# Substitutions in a minibinder against YtxJ

The target was the bacillithiol system redox-active protein YtxJ from Acidobacteriota.

Target sequence: MPANFVTIESLDSLDALFDRSFSHPVVIFKHSNSCGISAHVMEQIAGVDHVVNVVVVQTNRDISNAVETRTGHRHQSPQAFVIRNGKAVYHATHYGIDADAIDASLRP

Starting binder sequence: SSFYEIVKELFSGGDDEEAEKEALEEIEKAFEENGIDPENLSEEEVRKLIHKYMKEIYKERNNEEE

Folding the sequences together gives this model.
């Protein structure tokens, strides 16, 4: 897993990330351990100069469901968000996920 | 021979078999339309082209959902 990737391992951590999004943008990436597309996309976004918070859907289904509820975007794998003020300002899935677009969404 | 092996590996564990089948058809079309026979390329060259075409296909799909 890339060095800037941090796994979200609890609902409390997810809540804290959404709260943080009111001060600083937050990157969330939904990853599937068994998916070839997810593995490739993870490699492509490893170059983002920002912490990427990862939900591993196989081991944290409840966190994955909470992201769906909080963002209003149905679950897909892989899936990426940039959260500002508690809302997704960037959303993309599969090969649509783009590191440069994530970087752009992270800029004020 | 490596084209279909790469695609099979890539779609392993995927979340939408129908979308993956449609993407495969579009990739095959892209190779044909560009006059590229994957049997004339190295495995690395085929992988790069597949990833390139996958990006194009899915960027359009993501834009349509917004």
């Amino acid at each position: 897993m890339p060095a800037n990737f941090v796994t979200i391992e609890s609902l409390d951590s997810l809540d804290a990330l959404f709260d943080r999004s009111f001060s600083h943008p937050v990157v969330i990436f939904k990853h599937s351990n068994s998916c070839g597309i997810s593995a490739h996309v993870m490699e492509q976004i490893a170059g983002v100069d920002h912490v990427v918070n990862v939900v591993v859907v196989q081991t944290n289904r409840d966190i994955s469901n909470a992201v769906e509820t909080r963002t209003g975007h149905r679950h897909q794998s892989p899936q990426a968000f940039v959260i500002r003020n508690g809302k997704a300002v960037y959303h993309a899935t599969h090969y649509g996920i783009d590191a440069d677009a994530i970087d752009a969404s992270l800029r004020p | 021979s490596s084209f279909y092996e790469i695609v099979k590996e890539l779609f392993s564990g995927g979340d939408d078999e129908e979308a993956e089948k449609e993407a495969l058809e579009e990739i095959e079309k892209a190779f044909e339309e560009n006059g590229i026979d994957p049997e004339n390329l190295s495995e690395e060259e085929v992988r790069k082209l597949i990833h390139k075409y996958m990006k194009e296909i899915y960027k359009e799909r993501n834009n349509e959902e917004e």

All structures and outcomes came from comparing computed models of the complex, and none was measured.

## Trial 1: phenylalanine 11 to methionine, histidine 51 to serine

Changing phenylalanine 11 to methionine and histidine 51 to serine left a much weaker predicted binder than the starting design. In binder helix 1, Phe11 had rested against target Ile37. In helix 3, His51 had contacted target His40 and hydrogen-bonded to target Tyr95. The variant could not be placed reliably, and losing either ring may have been responsible.

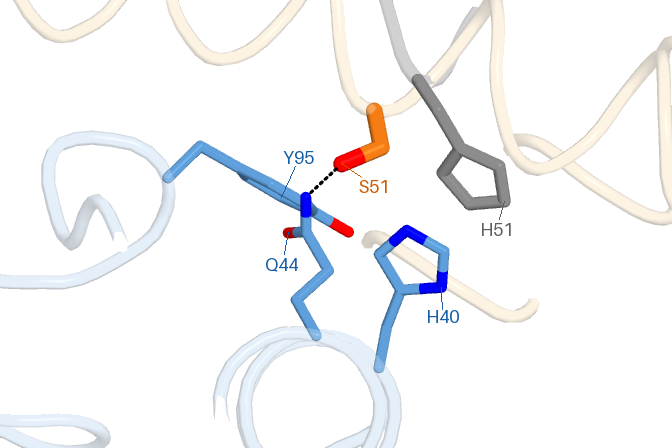
Histidine 51 to serine, with the old side chain gray, the new one orange, and target His40, Gln44 and Tyr95 blue. Each close-up shows one of several predicted models, with close polar atoms joined by dashes; a bond that most other predictions lack is treated as absent in the text.

## Trial 2: lysine 55 to valine

Were the binder to take on lysine 55 to valine, the predicted result would be a loss of binding. Lys55 had only grazed target Tyr95, yet the variant's docking was uncertain. Valine branches close to the backbone and may have suited helix 3 less well.

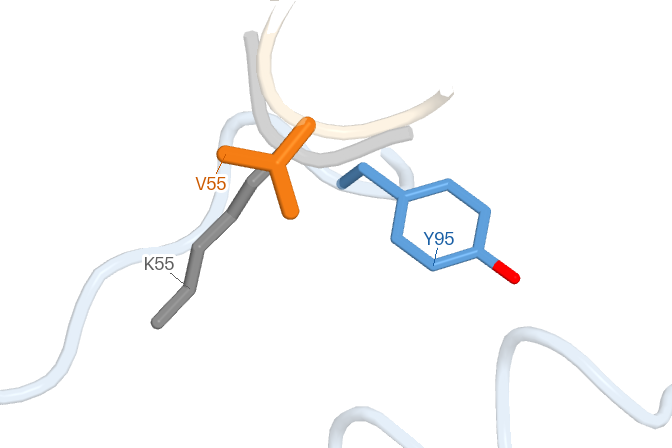
Lysine 55 to valine, beside target Tyr95.

## Trial 3: lysine 21 to arginine

With lysine 21 to arginine, predicted affinity improved, and this became the best design so far. Neither residue, in binder helix 2, made lasting contact with the target. Elsewhere, binder Leu10 lost its packing against target Ile37 and Tyr95. These contacts did not explain the gain.

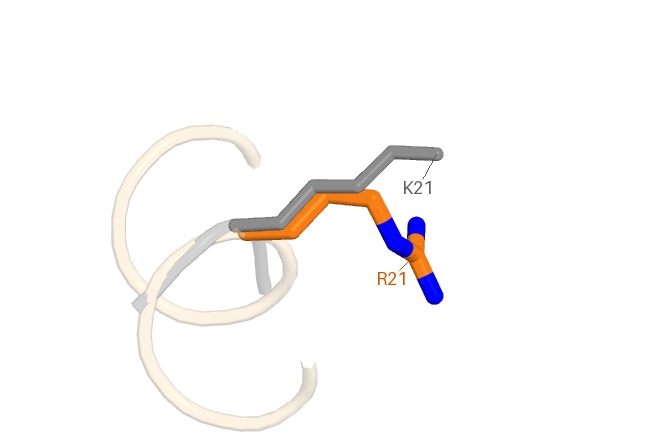
Lysine 21 to arginine, with no target residue close enough to draw.

## Trial 4: serine 12 to alanine

The serine 12 to alanine mutant was expected to bind less avidly than the best design so far. Ser12, in the binder's loop after helix 1, had shared a backbone hydrogen bond with target Gly36. Alanine can make the same bond, so that contact did not explain why the variant lacked a clear binding position.

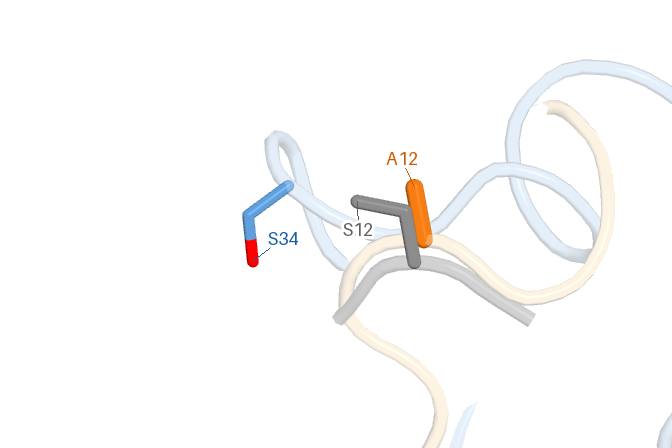
Serine 12 to alanine, near target Ser34.

## Trial 5: glycine 14 to serine, lysine 55 to proline

With glycine 14 to serine and lysine 55 to proline, computed affinity came out far behind the best design so far. Binder Gly14 had brushed target Cys35, and binder Lys55 target Tyr95, but the variant gave no dependable complex. Serine restricts a loop more than glycine does, and proline disrupts helices, so either could have contributed.

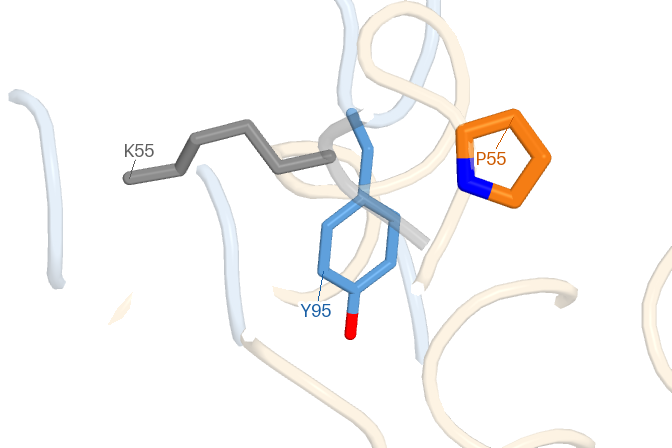
Lysine 55 to proline, laid onto the earlier design's pose beside target Tyr95.

## Trial 6: glycine 14 to serine

Glycine 14 to serine alone left the binder far weaker in prediction. Light contact with target Cys35 again gave way to uncertain docking, so a large loss did not require the proline. The loop may have needed a backbone shape that glycine adopts most easily.

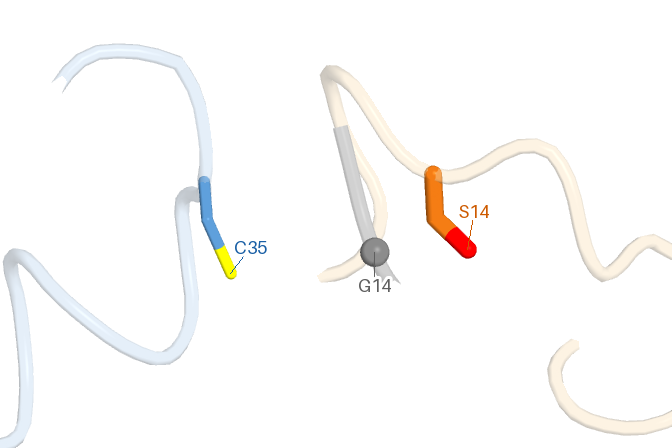
Glycine 14 to serine, beside target Cys35.

## Trial 7: glycine 14 to serine, glutamate 26 to aspartate

Combining glycine 14 to serine with glutamate 26 to aspartate resulted in a large predicted loss of binding. Glu26, in binder helix 2, had no persistent target contact, and the variant found no settled position. Shortening this acidic side chain did not rescue the loop substitution near target Cys35.

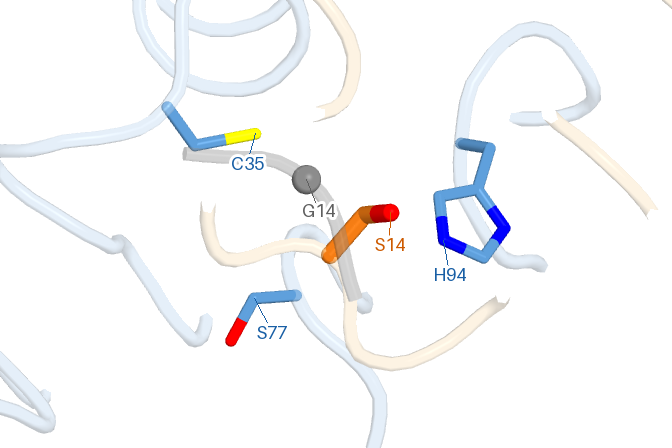
Glycine 14 to serine, with target Cys35, Ser77 and His94.

## Trial 8: arginine 47 to isoleucine

After arginine 47 to isoleucine, modelled affinity worsened sharply. Arg47, in binder helix 3, had not steadily engaged the target, so contacts did not explain the variant's doubtful placement. The arginine may have supported the binder's own fold.

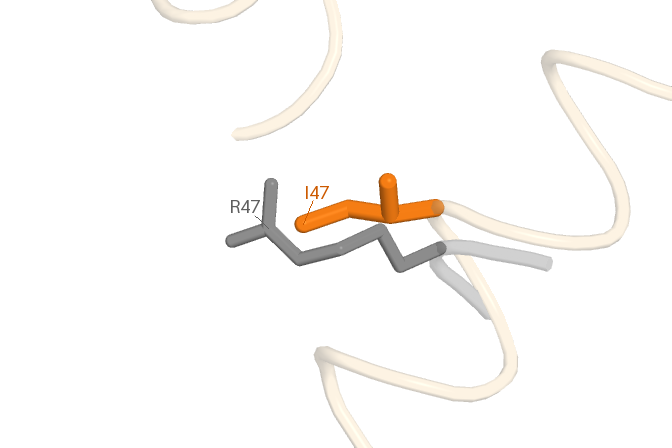
Arginine 47 to isoleucine, laid onto the earlier design's pose, with no target residue close enough to draw.

## Trial 9: histidine 51 to lysine, methionine 54 to isoleucine

The mutant carrying histidine 51 to lysine and methionine 54 to isoleucine was expected to bind far less avidly than the best design so far. Binder His51 had lain against target His40 and Tyr95, hydrogen-bonding to the latter, while binder Met54 had touched target Ile37 and Tyr95. No trustworthy arrangement replaced these contacts. A flat ring and a flexible nonpolar chain plausibly fitted this patch better than a charged chain and a branched one, though the substitutions were not separated.

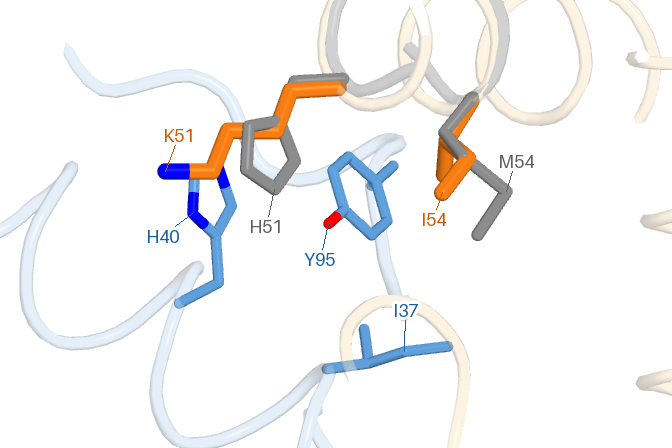
Histidine 51 to lysine and methionine 54 to isoleucine, laid onto the earlier design's pose with target Ile37, His40 and Tyr95.

## Trial 10: arginine 61 to lysine

The predicted affinity of the arginine 61 to lysine variant came out far behind the best design so far. Arg61, in binder helix 3, had no regular target partner, and lysine kept its charge. Docking nevertheless became unreliable, for reasons the contacts did not reveal.

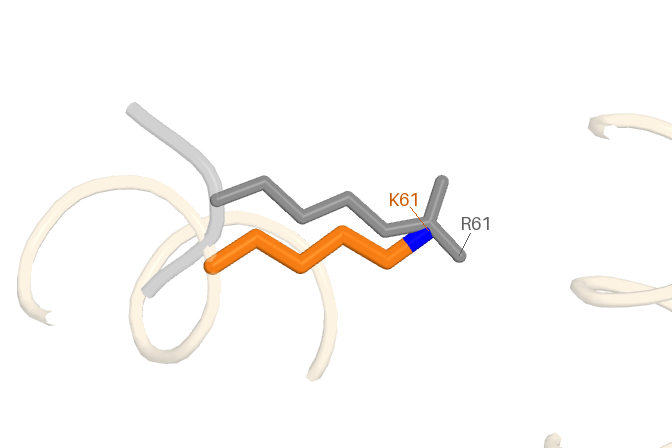
Arginine 61 to lysine, with no target residue within drawing distance.

## Trial 11: glycine 13 to leucine, aspartate 15 to threonine

Changing glycine 13 to leucine and aspartate 15 to threonine left a much weaker predicted binder. In the binder's loop, Gly13 had skimmed target Ser34 and Cys35, while Asp15 had hydrogen-bonded to target His94 and the backbone of target Ser77. The variant had no well-defined interface. Added bulk, loss of the hydrogen-bond-accepting carboxylate, or both could have unsettled the loop.

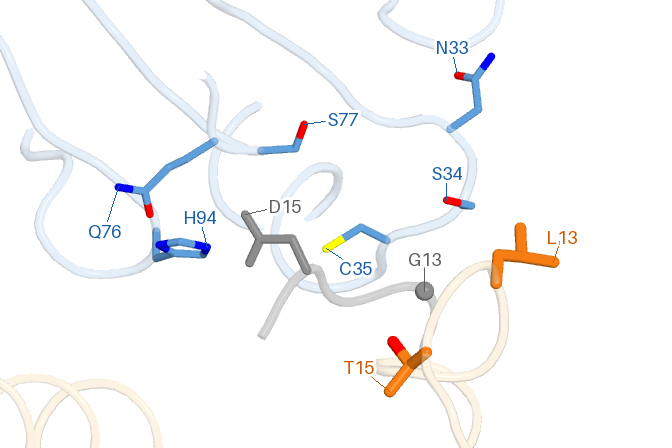
Glycine 13 to leucine and aspartate 15 to threonine, with target residues including Ser34, Cys35, Ser77 and His94.

## Trial 12: glycine 13 to asparagine

Were the binder to adopt glycine 13 to asparagine, a large loss of binding would be expected. The glancing contact with target Ser34 and Cys35 gave way to an unresolved placement. As with leucine, a side chain here may have crowded or reshaped the loop.

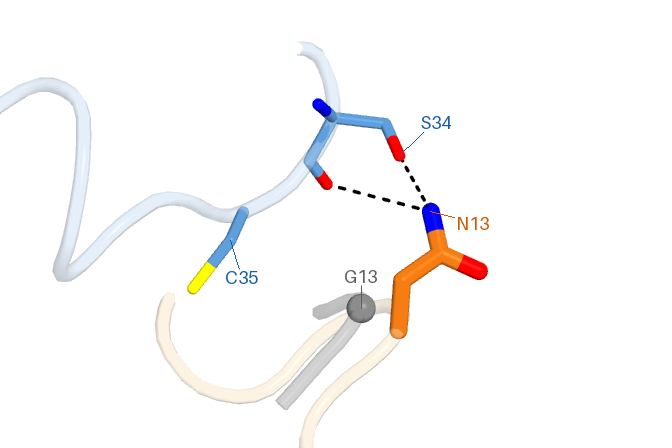
Glycine 13 to asparagine, beside target Ser34 and Cys35.

## Trial 13: serine 12 to alanine, glutamate 56 to isoleucine

With serine 12 to alanine and glutamate 56 to isoleucine, predicted affinity improved, and both joined Arg21 in the best design so far. Binder Ala12 kept the backbone hydrogen bond to target Gly36. Because the alanine alone had been unfavorable in trial 4, the gain apparently depended on binder Ile56, by itself or together with Ala12. Contacts offered no reason, since this helix 3 position had no stable target partner before or after.

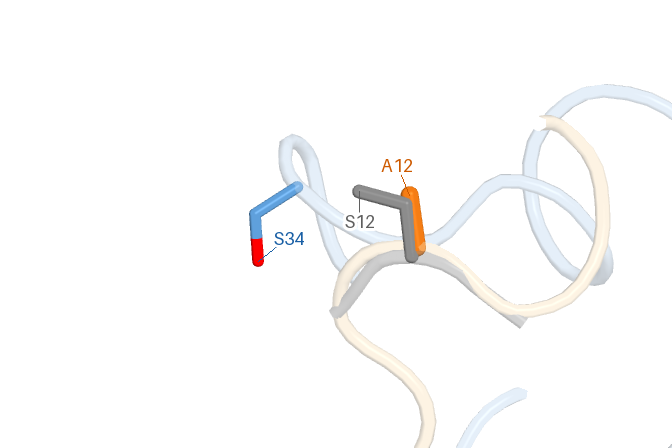
Serine 12 to alanine, near target Ser34.

## Trial 14: aspartate 15 to asparagine, histidine 51 to isoleucine

The mutant with aspartate 15 to asparagine and histidine 51 to isoleucine was expected to bind far less avidly than the best design so far. Asparagine removed the charge that had faced target Ser77 and His94. Isoleucine removed the ring that had met target His40 and hydrogen-bonded to target Tyr95. Either change might explain why no convincing complex emerged.

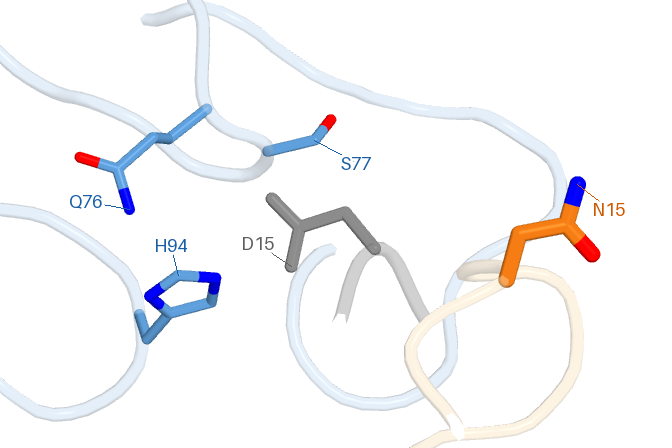
Aspartate 15 to asparagine, laid onto the earlier design's pose with target Gln76, Ser77 and His94.

## Trial 15: asparagine 63 to lysine, glutamate 64 to alanine

With asparagine 63 to lysine and glutamate 64 to alanine, computed affinity came out ahead of the best design so far, and both were carried forward. Neither position, late in binder helix 3, consistently touched the target before or after. The pair made an acidic tail less negative and may have favored the helix, but no direct contact explained the gain.

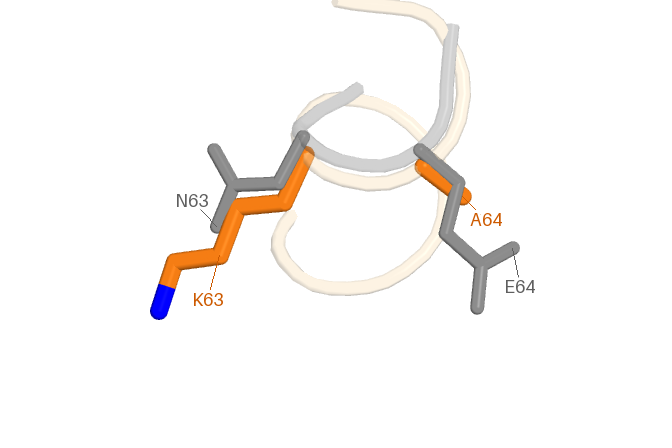
Asparagine 63 to lysine and glutamate 64 to alanine, with no target residue close enough to draw.

## Trial 16: methionine 54 to asparagine

Methionine 54 to asparagine left the binder far weaker in prediction. Met54 had nestled against target Ile37 and Tyr95, whereas the variant could not be positioned with confidence. A short polar amide was probably a poor replacement for a long nonpolar chain on this hydrophobic surface.

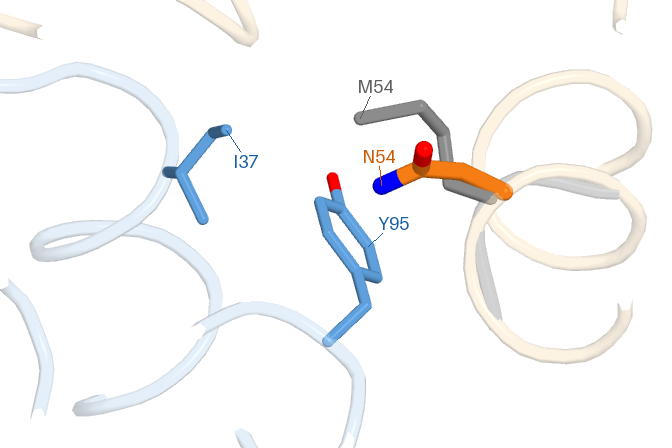
Methionine 54 to asparagine, laid onto the earlier design's pose with target Ile37 and Tyr95.

## Trial 17: isoleucine 6 to valine, asparagine 62 to glutamine

Taking on isoleucine 6 to valine and asparagine 62 to glutamine resulted in a large predicted loss of binding. Position 6, in binder helix 1, made no sustained target contact in either form. Binder Asn62 had hydrogen-bonded to the backbone and side chain of target Thr93, but Gln62 only grazed target Ala92, Thr93 and Gly96.

Binder His51 gained a hydrogen bond to target His40 but lost its packing against target Tyr95, and binder Lys59 no longer rested against target Asp98. Glutamine's extra length may have misplaced the amide and shifted helix 3, although a contribution from the valine could not be excluded.

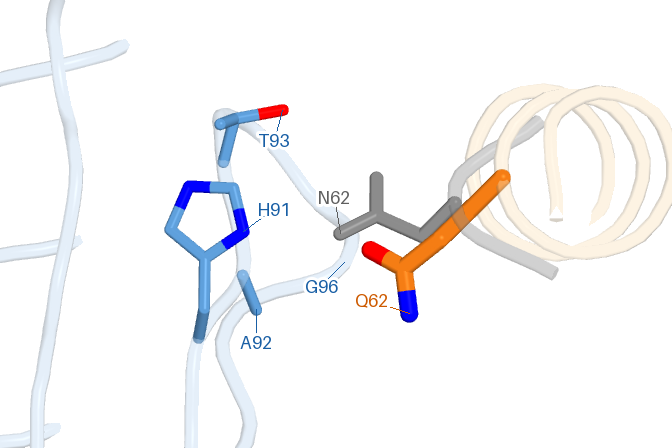
Asparagine 62 to glutamine, with target His91, Ala92, Thr93 and Gly96.

## The final design

The overall best design came from trial 15 and was predicted to bind far better than the start, with a confidently modelled interface. It carried serine 12 to alanine, lysine 21 to arginine, glutamate 56 to isoleucine, asparagine 63 to lysine and glutamate 64 to alanine.

Final binder sequence: SSFYEIVKELFAGGDDEEAEREALEEIEKAFEENGIDPENLSEEEVRKLIHKYMKIIYKERNKAEE

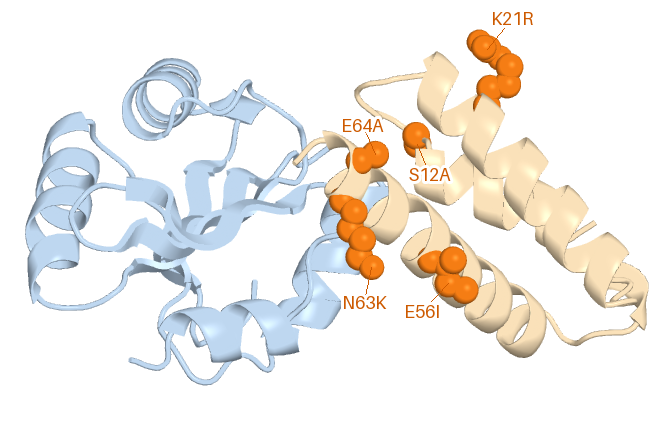
The final complex, with the target pale blue, the binder pale orange, and side chains that differ from the start as orange spheres.

## What this target wants from a binder

Around the binder's first loop, the predictions favored backbone hydrogen bonds from Leu10 and Ala12 to target Ile37 and Gly36, respectively, with the nonpolar ring of binder Phe11 against target Ile37. They also favored glycines at binder positions 13 and 14, followed by Asp15 reaching target Ser77 and His94.

Along helix 3, they favored rings and a long nonpolar chain around target Tyr95, supplied by binder His51, Met54 and Tyr58, which also met target His40, Ile37 and His94, respectively. Positively charged binder Lys59 formed a salt bridge with target Asp98, and the short amide of binder Asn62 bonded to target Thr93. Binder positions 11, 15, 51 and 62 were changed only in paired substitutions, and 10, 58 and 59 never, so their preferences remained less certain.

The predicted gains came from designs that kept these side chains and changed positions outside the interface, although replacing binder Arg47 or Arg61 showed that such positions could also be costly. The predictions argued against adding side chains at the loop glycines, placing a short polar residue at binder position 54, or putting valine, and probably proline, at position 55.